Editing a nanobody against a phytanoyl-CoA dioxygenase family protein

A tryptophan near the N-terminus stood out at this site on a bacterial phytanoyl-CoA dioxygenase family protein, among strands rich in hydrophobic side chains. The binder was a 119-residue nanobody. All structures and outcomes here came from computer prediction, and real binding may differ.

Target sequence: MSQPEWFNKPPQTEHPTPPHQDNFYFNLTPPNVASIWLALDPVDEENGCLRYSPGSHHKGIRPHNRTSVLGFSQGIADYGPQDQANEVAVHLQPGDAVVHHGEVIHRADPNRSSQRHRRAFAMVFEGVSCRVDEEGRQRYQESLQSQHQNMGLETSAT

Starting nanobody: EVQLVESGGGVVQPGGSLRLSCAASGSVPSMYIDAWYRQAPGKQRELVALIAPEGSTNSADSVKGRFTISRVNAKDTVYLQMNSLRPEDTALYYCYMLQIYSGSVDFYWGQGTLVTVSS

Modelled complex:
């Protein structure tokens, strides 16, 4: 079990969460990992609900690359209209939770509401046999560094 | 499966303190989250404080520094210590438990205990 994480997508947050698979970032093998995502507020399409691709955790990790947003996360490179056609938006009441496999594809809408926060609590649960795949971690770190150089983030100081 | 029963609500003057209790009856797994929510008249239910399975806590900004959630695992009881109470804290306070199993969760709500802060 990892440390709990608190998220807040405040009102008028224009950046969506790009489509991704959590284990792309965790690099766990075997991929016996799941997350609990607990809604702390009412969640709907106005304030940034999650959208899942059902069954996508059976198909392995798709290629990710940097997003065009100022964000530092990477998203699925070839996510397109067929993927969007298969999404399920998840509307939640406070106290509802979603349990999702670490390789399920998901994203989140922007919070376009004027006054509603979208807060969540999350925890990651790993199978006892999970280990970090160091080769995968290295690939992620190299991709992240390339992303920063392409944006001029790492070498513009001095 | 559990039932959650809140107690400790009442009427208190501004600046006062109350301690809410939530007792769980039934089978409680080793992995669970406890929380307190509240609902004032005409408003949506909102999180007050949460305690994670390993004991870390978080509170809503509106109560941070005034309210503290705590848990006594041996008694299957969670508490909310409420200090420096204000009229806007007036609400029905609900206990919540999320029970965590491999691949699934169950969640439960209490029936609520009323807190009224008025002079």
């Amino acid at each position: 079990m990892s440390q709990p994480e608190w998220f807040n997508k405040p009102p008028q947050t224009e950046h969506p969460t790009p489509p991704h698979q959590d284990n792309f970032y965790f690099n766990l093998t075997p991929p016996n990992v799941a997350s609990i995502w607990l809604a702390l507020d009412p969640v709907d399409e106005e304030n940034g609900c999650l959208r899942y691709s059902p069954g996508s955790h059976h198909k392995g990790i798709r290629p990710h690359n940097r997003t065009s947003v100022l964000g530092f996360s990477q998203g699925i490179a070839d996510y397109g209209p067929q993927d969007q056609a298969n999404e399920v938006a998840v509307h939640l009441q406070p106290g509802d939770a979603v349990v999702h496999h670490g390789e399920v594809i998901h994203r989140a809408d922007p919070n376009r509401s004027s006054q509603r926060h979208r807060r969540a609590f999350a925890m990651v649960f790993e199978g006892v046999s999970c280990r970090v795949d160091e080769e995968g971690r290295q690939r992620y770190q190299e991709s992240l560094q390339s992303q920063h150089q392409n944006m001029g983030l790492e070498t513009s100081a001095t | 499966e559990v039932q959650l029963v809140e107690s400790g609500g009442g009427v208190v003057q501004p600046g006062g303190s109350l301690r809410l209790s939530c007792a769980a009856s039934g089978s409680v797994p080793s992995m669970y989250i406890d929380a307190w929510y509240r609902q004032a008249p005409g408003k949506q239910r909102e999180l007050v404080a949460l305690i994670a399975p390993e004991g870390s806590t978080n509170s809503a900004d509106s109560v941070k520094g005034r309210f503290t959630i705590s848990r006594v695992n041996a008694k299957d009881t969670v508490y909310l210590q409420m200090n420096s109470l204000r009229p806007e804290d007036t609400a029905l306070y609900y206990c919540y438990m999320l029970q965590i199993y491999s691949g699934s969760v169950d969640f439960y709500w209490g029936q609520g205990t009323l807190v009224t802060v008025s002079s």

Numbering runs sequentially along each chain, without an antibody scheme. Every edit was made in the nanobody, and each step was compared with the baseline, the best design up to that point.

Step 1 combined Pro53Gln + Ile100Phe + Val105Leu. In CDR2, Pro53 had rested on target Met123. In CDR3, Ile100 had met target Ile36 and Phe125, and Val105 target Ile36 and Val99. The variant ranked lower and was set aside. Leu105 kept its partners, but Phe100 lost target Ile36 and Gln53 only grazed target Met1. New contacts from nanobody Tyr32 to target Met123 and Phe125 apparently did not compensate.

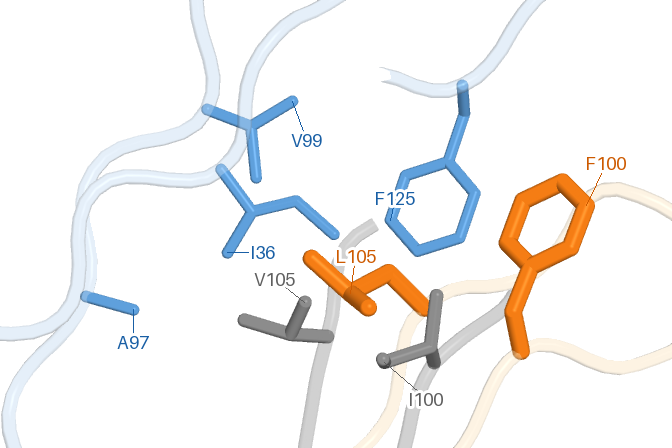
Val105Leu and Ile100Phe, with old side chains in gray, new ones in orange, and target Ile36, Ala97, Val99 and Phe125 in blue. Here and below, any dashes link polar atoms that lie close in one sampled model; the text follows the consensus of the predictions, so the two can differ.

Step 2 made Glu54Lys + Asn58Phe in CDR2, where Glu54 had leaned on target Pro4 and Asn58 on target Trp6. The pair was predicted to weaken binding and was dropped. Lys54 shifted to target Met1, while Phe58 lay against target Trp6 without finding further partners. These contacts did not explain the decline.

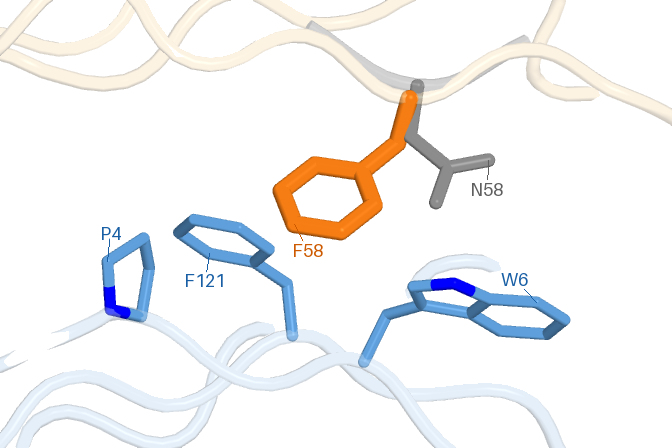
Asn58Phe with target Pro4, Trp6 and Phe121.

Step 3 changed the same two residues and one in CDR3, with Glu54Asp + Asn58Ser + Tyr96Lys. Tyr96 had lain against target Leu38 and Gly95, hydrogen bonding to the glycine's backbone. The design ranked far lower and was discarded, with no reliable placement on the target. Replacing a well-seated ring with a flexible, charged chain was a plausible cause, though the two shortened side chains may have contributed.

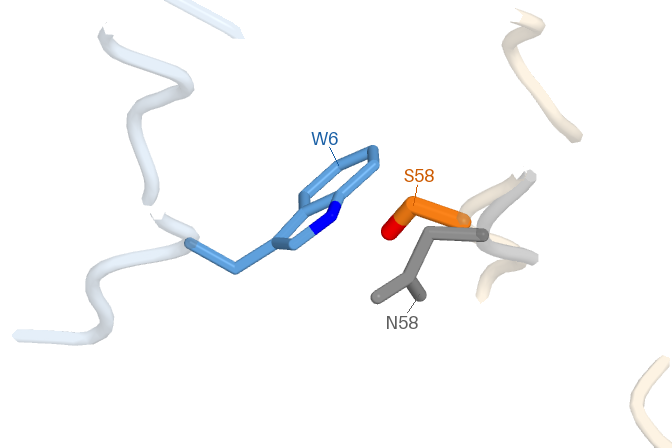
Asn58Ser beside target Trp6, with the variant overlaid on the earlier pose.

Step 4 tried Leu50Asn + Phe107Leu. Leu50 in CDR2 had pressed against target Trp6, whereas Phe107 in CDR3 had only skimmed target Gly95, Asp96 and Ala97. Predicted binding weakened sharply, so the baseline stayed. No dependable pose emerged, perhaps because a polar amide was a poor partner for the broad tryptophan ring.

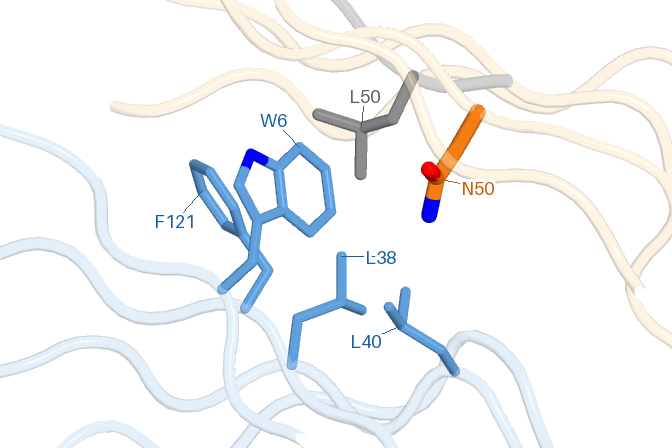
Leu50Asn among target Trp6, Leu38, Leu40 and Phe121.

Step 5 brought Leu50Pro + Glu54Lys + Asp106Glu. Leu50 and Glu54 had contacted target Trp6 and Pro4 respectively, and Asp106 in CDR3 had no consistent partner. This set ranked higher and became the baseline. Pro50 touched target Trp6 and Leu40, Lys54 brushed target Gln3, and Glu106 stayed free. Nanobody Met31, Leu47 and Ala52 gained contacts with target Met123, Arg119 and Trp6 respectively. The compact proline may have let the surfaces settle closer, although its effect was not isolated.

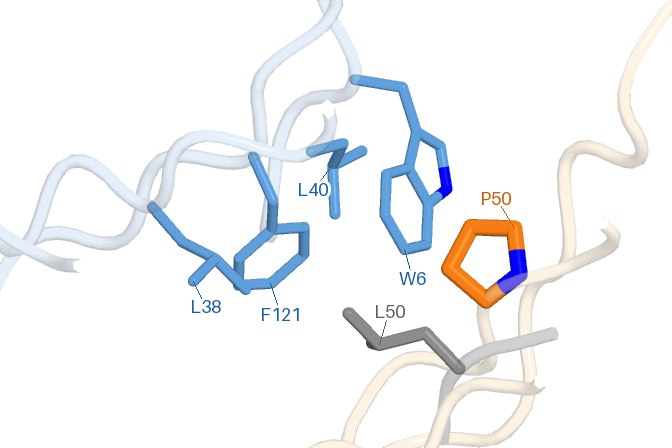
Leu50Pro with target Trp6, Leu38, Leu40 and Phe121.

Step 6 paired Asn58Phe + Gly103Lys. Asn58 by now only grazed target Trp6, and Gly103 in CDR3 had no lasting contact. Together they were predicted to strengthen binding, and both were carried forward. Phe58 reached target Trp6, Leu40 and Arg119, while Lys103 remained unengaged. An aromatic ring suits both nonpolar neighbors and the flat face of an arginine. The contrast with step 2 suggested that phenylalanine needed the right surroundings, possibly the room left by Pro50.

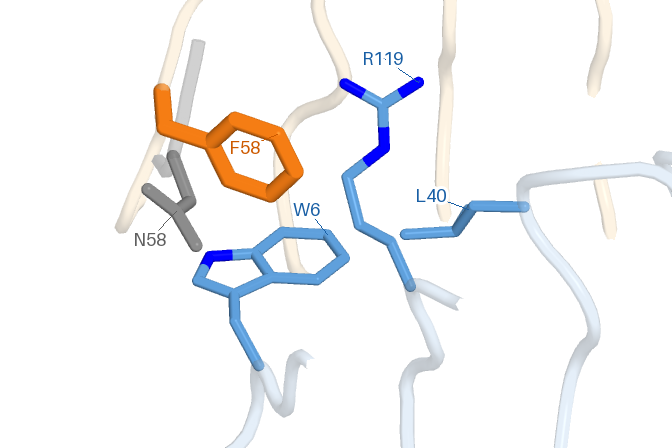
Asn58Phe with target Trp6, Leu40 and Arg119.

Step 7 introduced Ala52Tyr + Phe107Asp. Ala52 in CDR2 had sat against target Trp6 and Phe121, and Phe107 had lightly touched target Gly95 and Asp96. The result ranked far below the baseline and was rejected. Its pose was uncertain. Tyrosine may have been too large for the alanine's space, and the new aspartate may have been repelled by target Asp96.

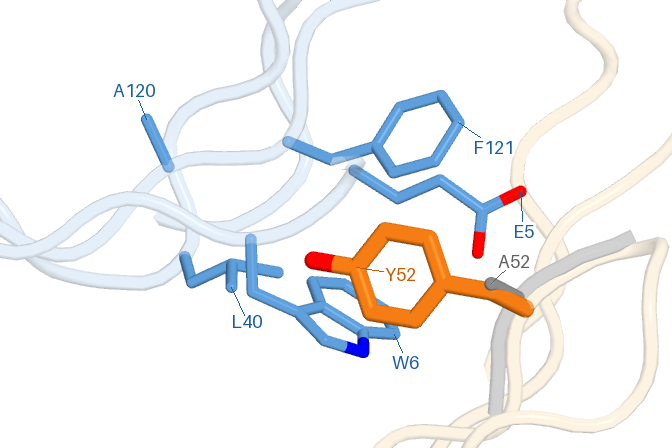
Ala52Tyr near target Trp6, Leu40 and Phe121, with the variant overlaid on the earlier pose.

Step 8 tested Pro50Trp + Phe58Tyr. Both old residues had contacted target Trp6, with Phe58 also meeting target Leu40 and Arg119. The edits were predicted to weaken binding greatly and were not kept. The nanobody could not be placed with confidence. A bulky indole at 50 probably crowded the site, though the added hydroxyl at 58 could also have mattered.

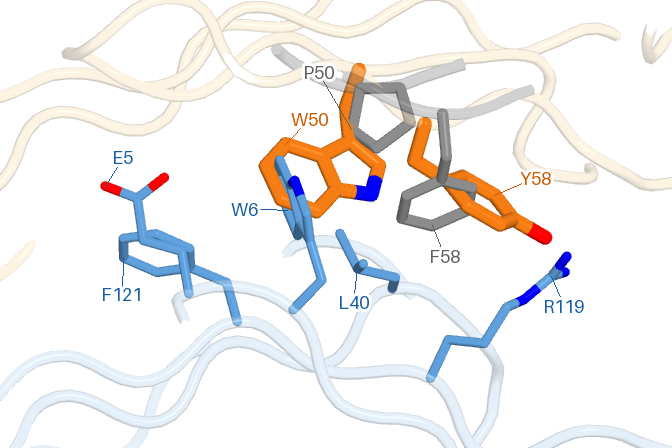
Pro50Trp and Phe58Tyr near target Trp6, Leu40, Arg119 and Phe121, with the variant overlaid on the earlier pose.

Step 9 made Ile51Val + Phe107Pro. Ile51 in CDR2 had just reached target Trp6, and Phe107 had skimmed target Gly95 and Asp96. The variant ranked higher and took over as the baseline. Val51 still brushed target Trp6 and Pro107 target Gly95, while nanobody Leu47, Ala52 and Ile100 lost their respective contacts with target Arg119, Phe121 and Ile36. The contacts offered no explanation for the gain, though proline may have stiffened CDR3 in a useful shape.

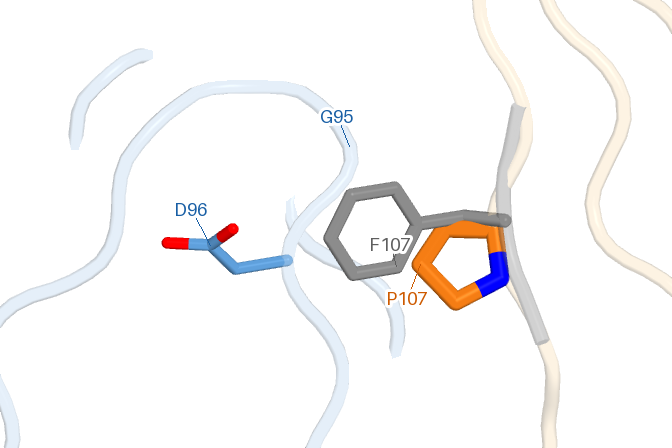
Phe107Pro beside target Gly95 and Asp96.

Step 10 combined Thr57Ile + Tyr101Asn. Thr57 in CDR2 had grazed target Trp6, and Tyr101 in CDR3 target Ile36 and Phe125. A large drop in predicted binding left the baseline unchanged. Neither new residue held a contact. Nanobody Ser56 lost its hydrogen bond to target Trp6, and Pro53 left target Phe121, although Phe58 gained target Phe7 and Ile100 regained target Ile36. The old residues may have helped position their more engaged neighbors.

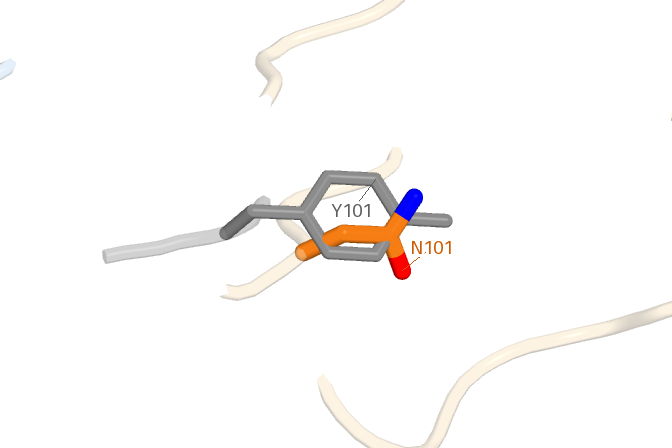
Tyr101Asn, with no target residue near enough to be drawn.

Step 11 applied Pro50Leu + Val51Ile + Phe58Met. Pro50 had rested on target Trp6, Val51 had brushed it, and Phe58 had spanned target Trp6, Leu40 and Arg119. The design ranked much lower and was dropped. Leu50 met target Trp6 and Phe121, Ile51 had no steady partner, and Met58 missed target Arg119. Nanobody Ala52 left target Trp6, and Pro53 moved from target Phe121 to Met123, suggesting that CDR2 had shifted.

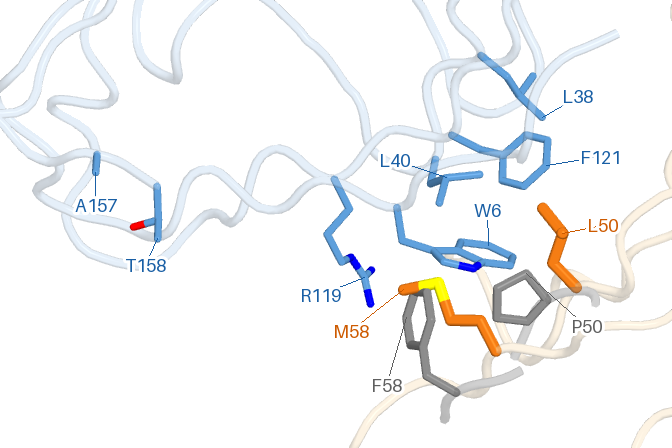
Phe58Met and Pro50Leu with target Trp6, Leu38, Leu40, Arg119 and Phe121.

Step 12 made Phe58Met + Ser102Thr, leaving Pro50 in place. Phe58 had the same partners as before, and Ser102 in CDR3 had lightly touched target Phe125. The pair was predicted to weaken binding substantially and was discarded. Met58 contacted target Trp6 and Arg119, even hydrogen bonding to the arginine through its own backbone, but lost target Leu40. Thr102 had no stable contact. A flexible chain may have filled the site less well than a flat ring.

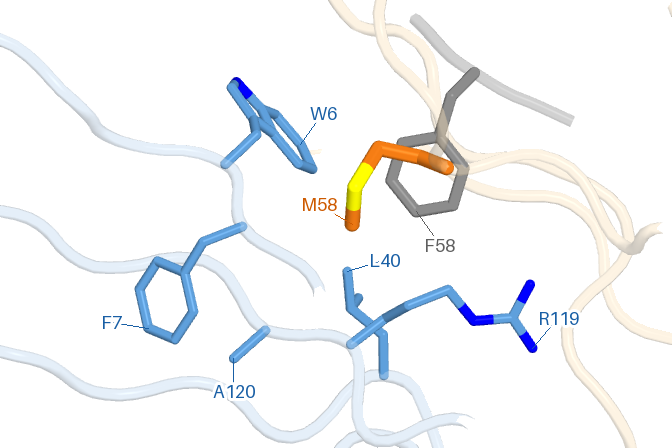
Phe58Met near target Trp6, Phe7, Leu40 and Arg119, with the earlier binder overlaid on the new pose.

Step 13 tried Lys54His + Val105Arg. Lys54 had brushed target Gln3, and Val105 had nestled against target Ile36. The variant fell far down the ranking and was set aside without a trustworthy pose. Putting a long, charged side chain against a hydrophobic strand seemed the likelier problem.

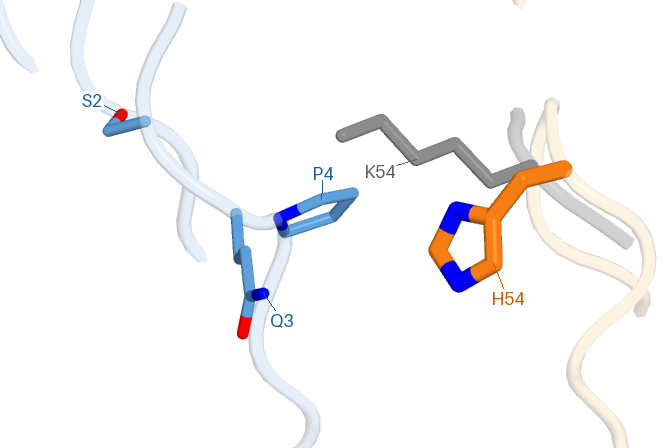
Lys54His beside target Ser2, Gln3 and Pro4, with the variant overlaid on the earlier pose.

Step 14 tested Phe58Asn + Ser102Thr, replacing the ring against target Trp6, Leu40 and Arg119 and the serine near target Phe125. Predicted binding was much weaker, and the baseline held. No convincing pose was found. The small amide probably could not cover the same surface, though Ser102Thr, shared with step 12, could also have been responsible.

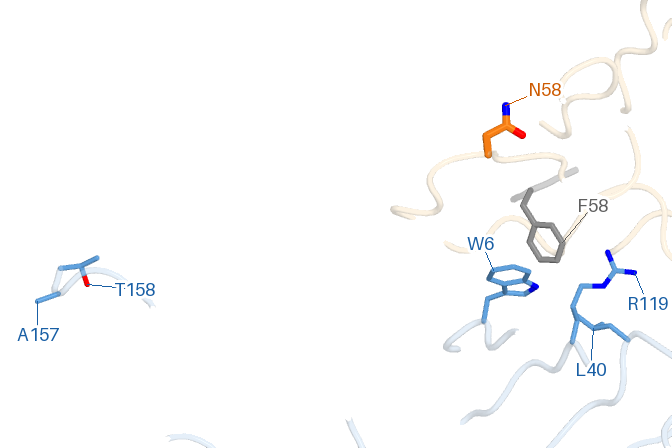
Phe58Asn with target Trp6, Leu40 and Arg119.

Step 15 made Pro50Leu + Phe58Met, changing the two residues against target Trp6 while retaining Val51. It ranked far lower and was rejected. Leu50 only skimmed target Leu38 and Leu40, Met58 kept just target Trp6, and nanobody Ala52 again left the tryptophan. This pair was therefore enough to cause a large decline without the Val51Ile of step 11, probably by loosening the fit around target Trp6.

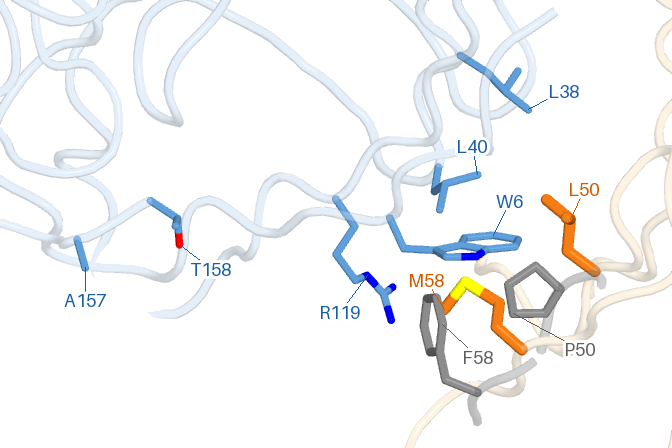
Phe58Met and Pro50Leu with target Trp6, Leu38, Leu40 and Arg119.

Step 16 combined Ile33Leu + Tyr96Lys + Ser102Thr. Ile33 in CDR1 had contacted target Leu38 and Phe121, Tyr96 had held target Leu38 and Gly95, and Ser102 had grazed target Phe125. The set was predicted to weaken binding severely and was not adopted. As in step 3, a design carrying Lys96 had no reliable pose, hinting that the tyrosine mattered without proving it.

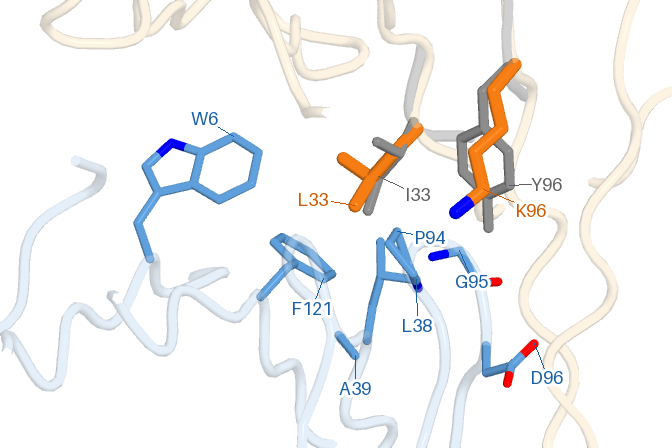
Ile33Leu and Tyr96Lys near target Leu38, Pro94, Gly95 and Phe121, with the variant overlaid on the earlier pose.

The best design overall came from step 9 and carried Leu50Pro + Ile51Val + Glu54Lys + Asn58Phe + Gly103Lys + Asp106Glu + Phe107Pro. It ranked far higher than the start, and its interface was predicted with confidence.

Final nanobody: EVQLVESGGGVVQPGGSLRLSCAASGSVPSMYIDAWYRQAPGKQRELVAPVAPKGSTFSADSVKGRFTISRVNAKDTVYLQMNSLRPEDTALYYCYMLQIYSKSVEPYWGQGTLVTVSS

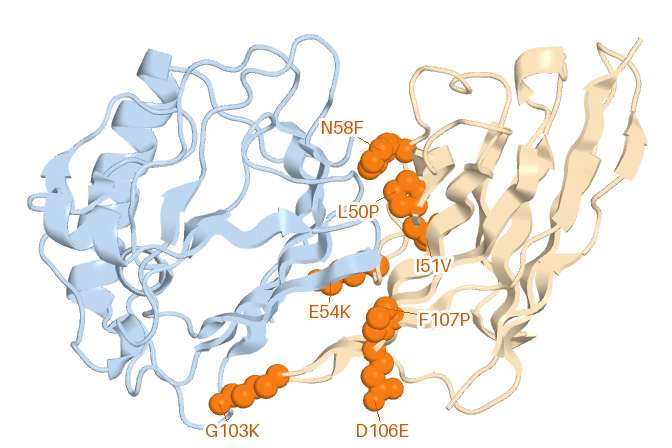
The final complex, with the target in pale blue, the nanobody in pale orange, and side chains that differ from the start as orange spheres.

The predictions favored a close, mostly nonpolar fit around target Trp6. The nanobody supplied it with compact Pro50 and Ala52, a hydrogen bond from Ser56, and a phenylalanine at 58 that also reached target Leu40 and Arg119. Nanobody Tyr96 provided a ring against target Leu38 and a hydrogen bond to the backbone of target Gly95, while framework Tyr37 and Leu47 engaged target Leu40. Nonpolar nanobody residues Met31, Ile33, Pro53, Leu98, Ile100 and Val105 covered the patch formed by target Ile36, Leu38, Phe121, Met123 and Phe125.

Because edits always came in groups, the cautions remained inferences. The predictions disfavored designs with large rings at nanobody positions 50 or 52, a polar residue at 50, any tested replacement of Phe58 once Pro50 was present, or charges at 96 or 105. They accommodated charged side chains at 54, 103 and 106, which had little or no contact with the target.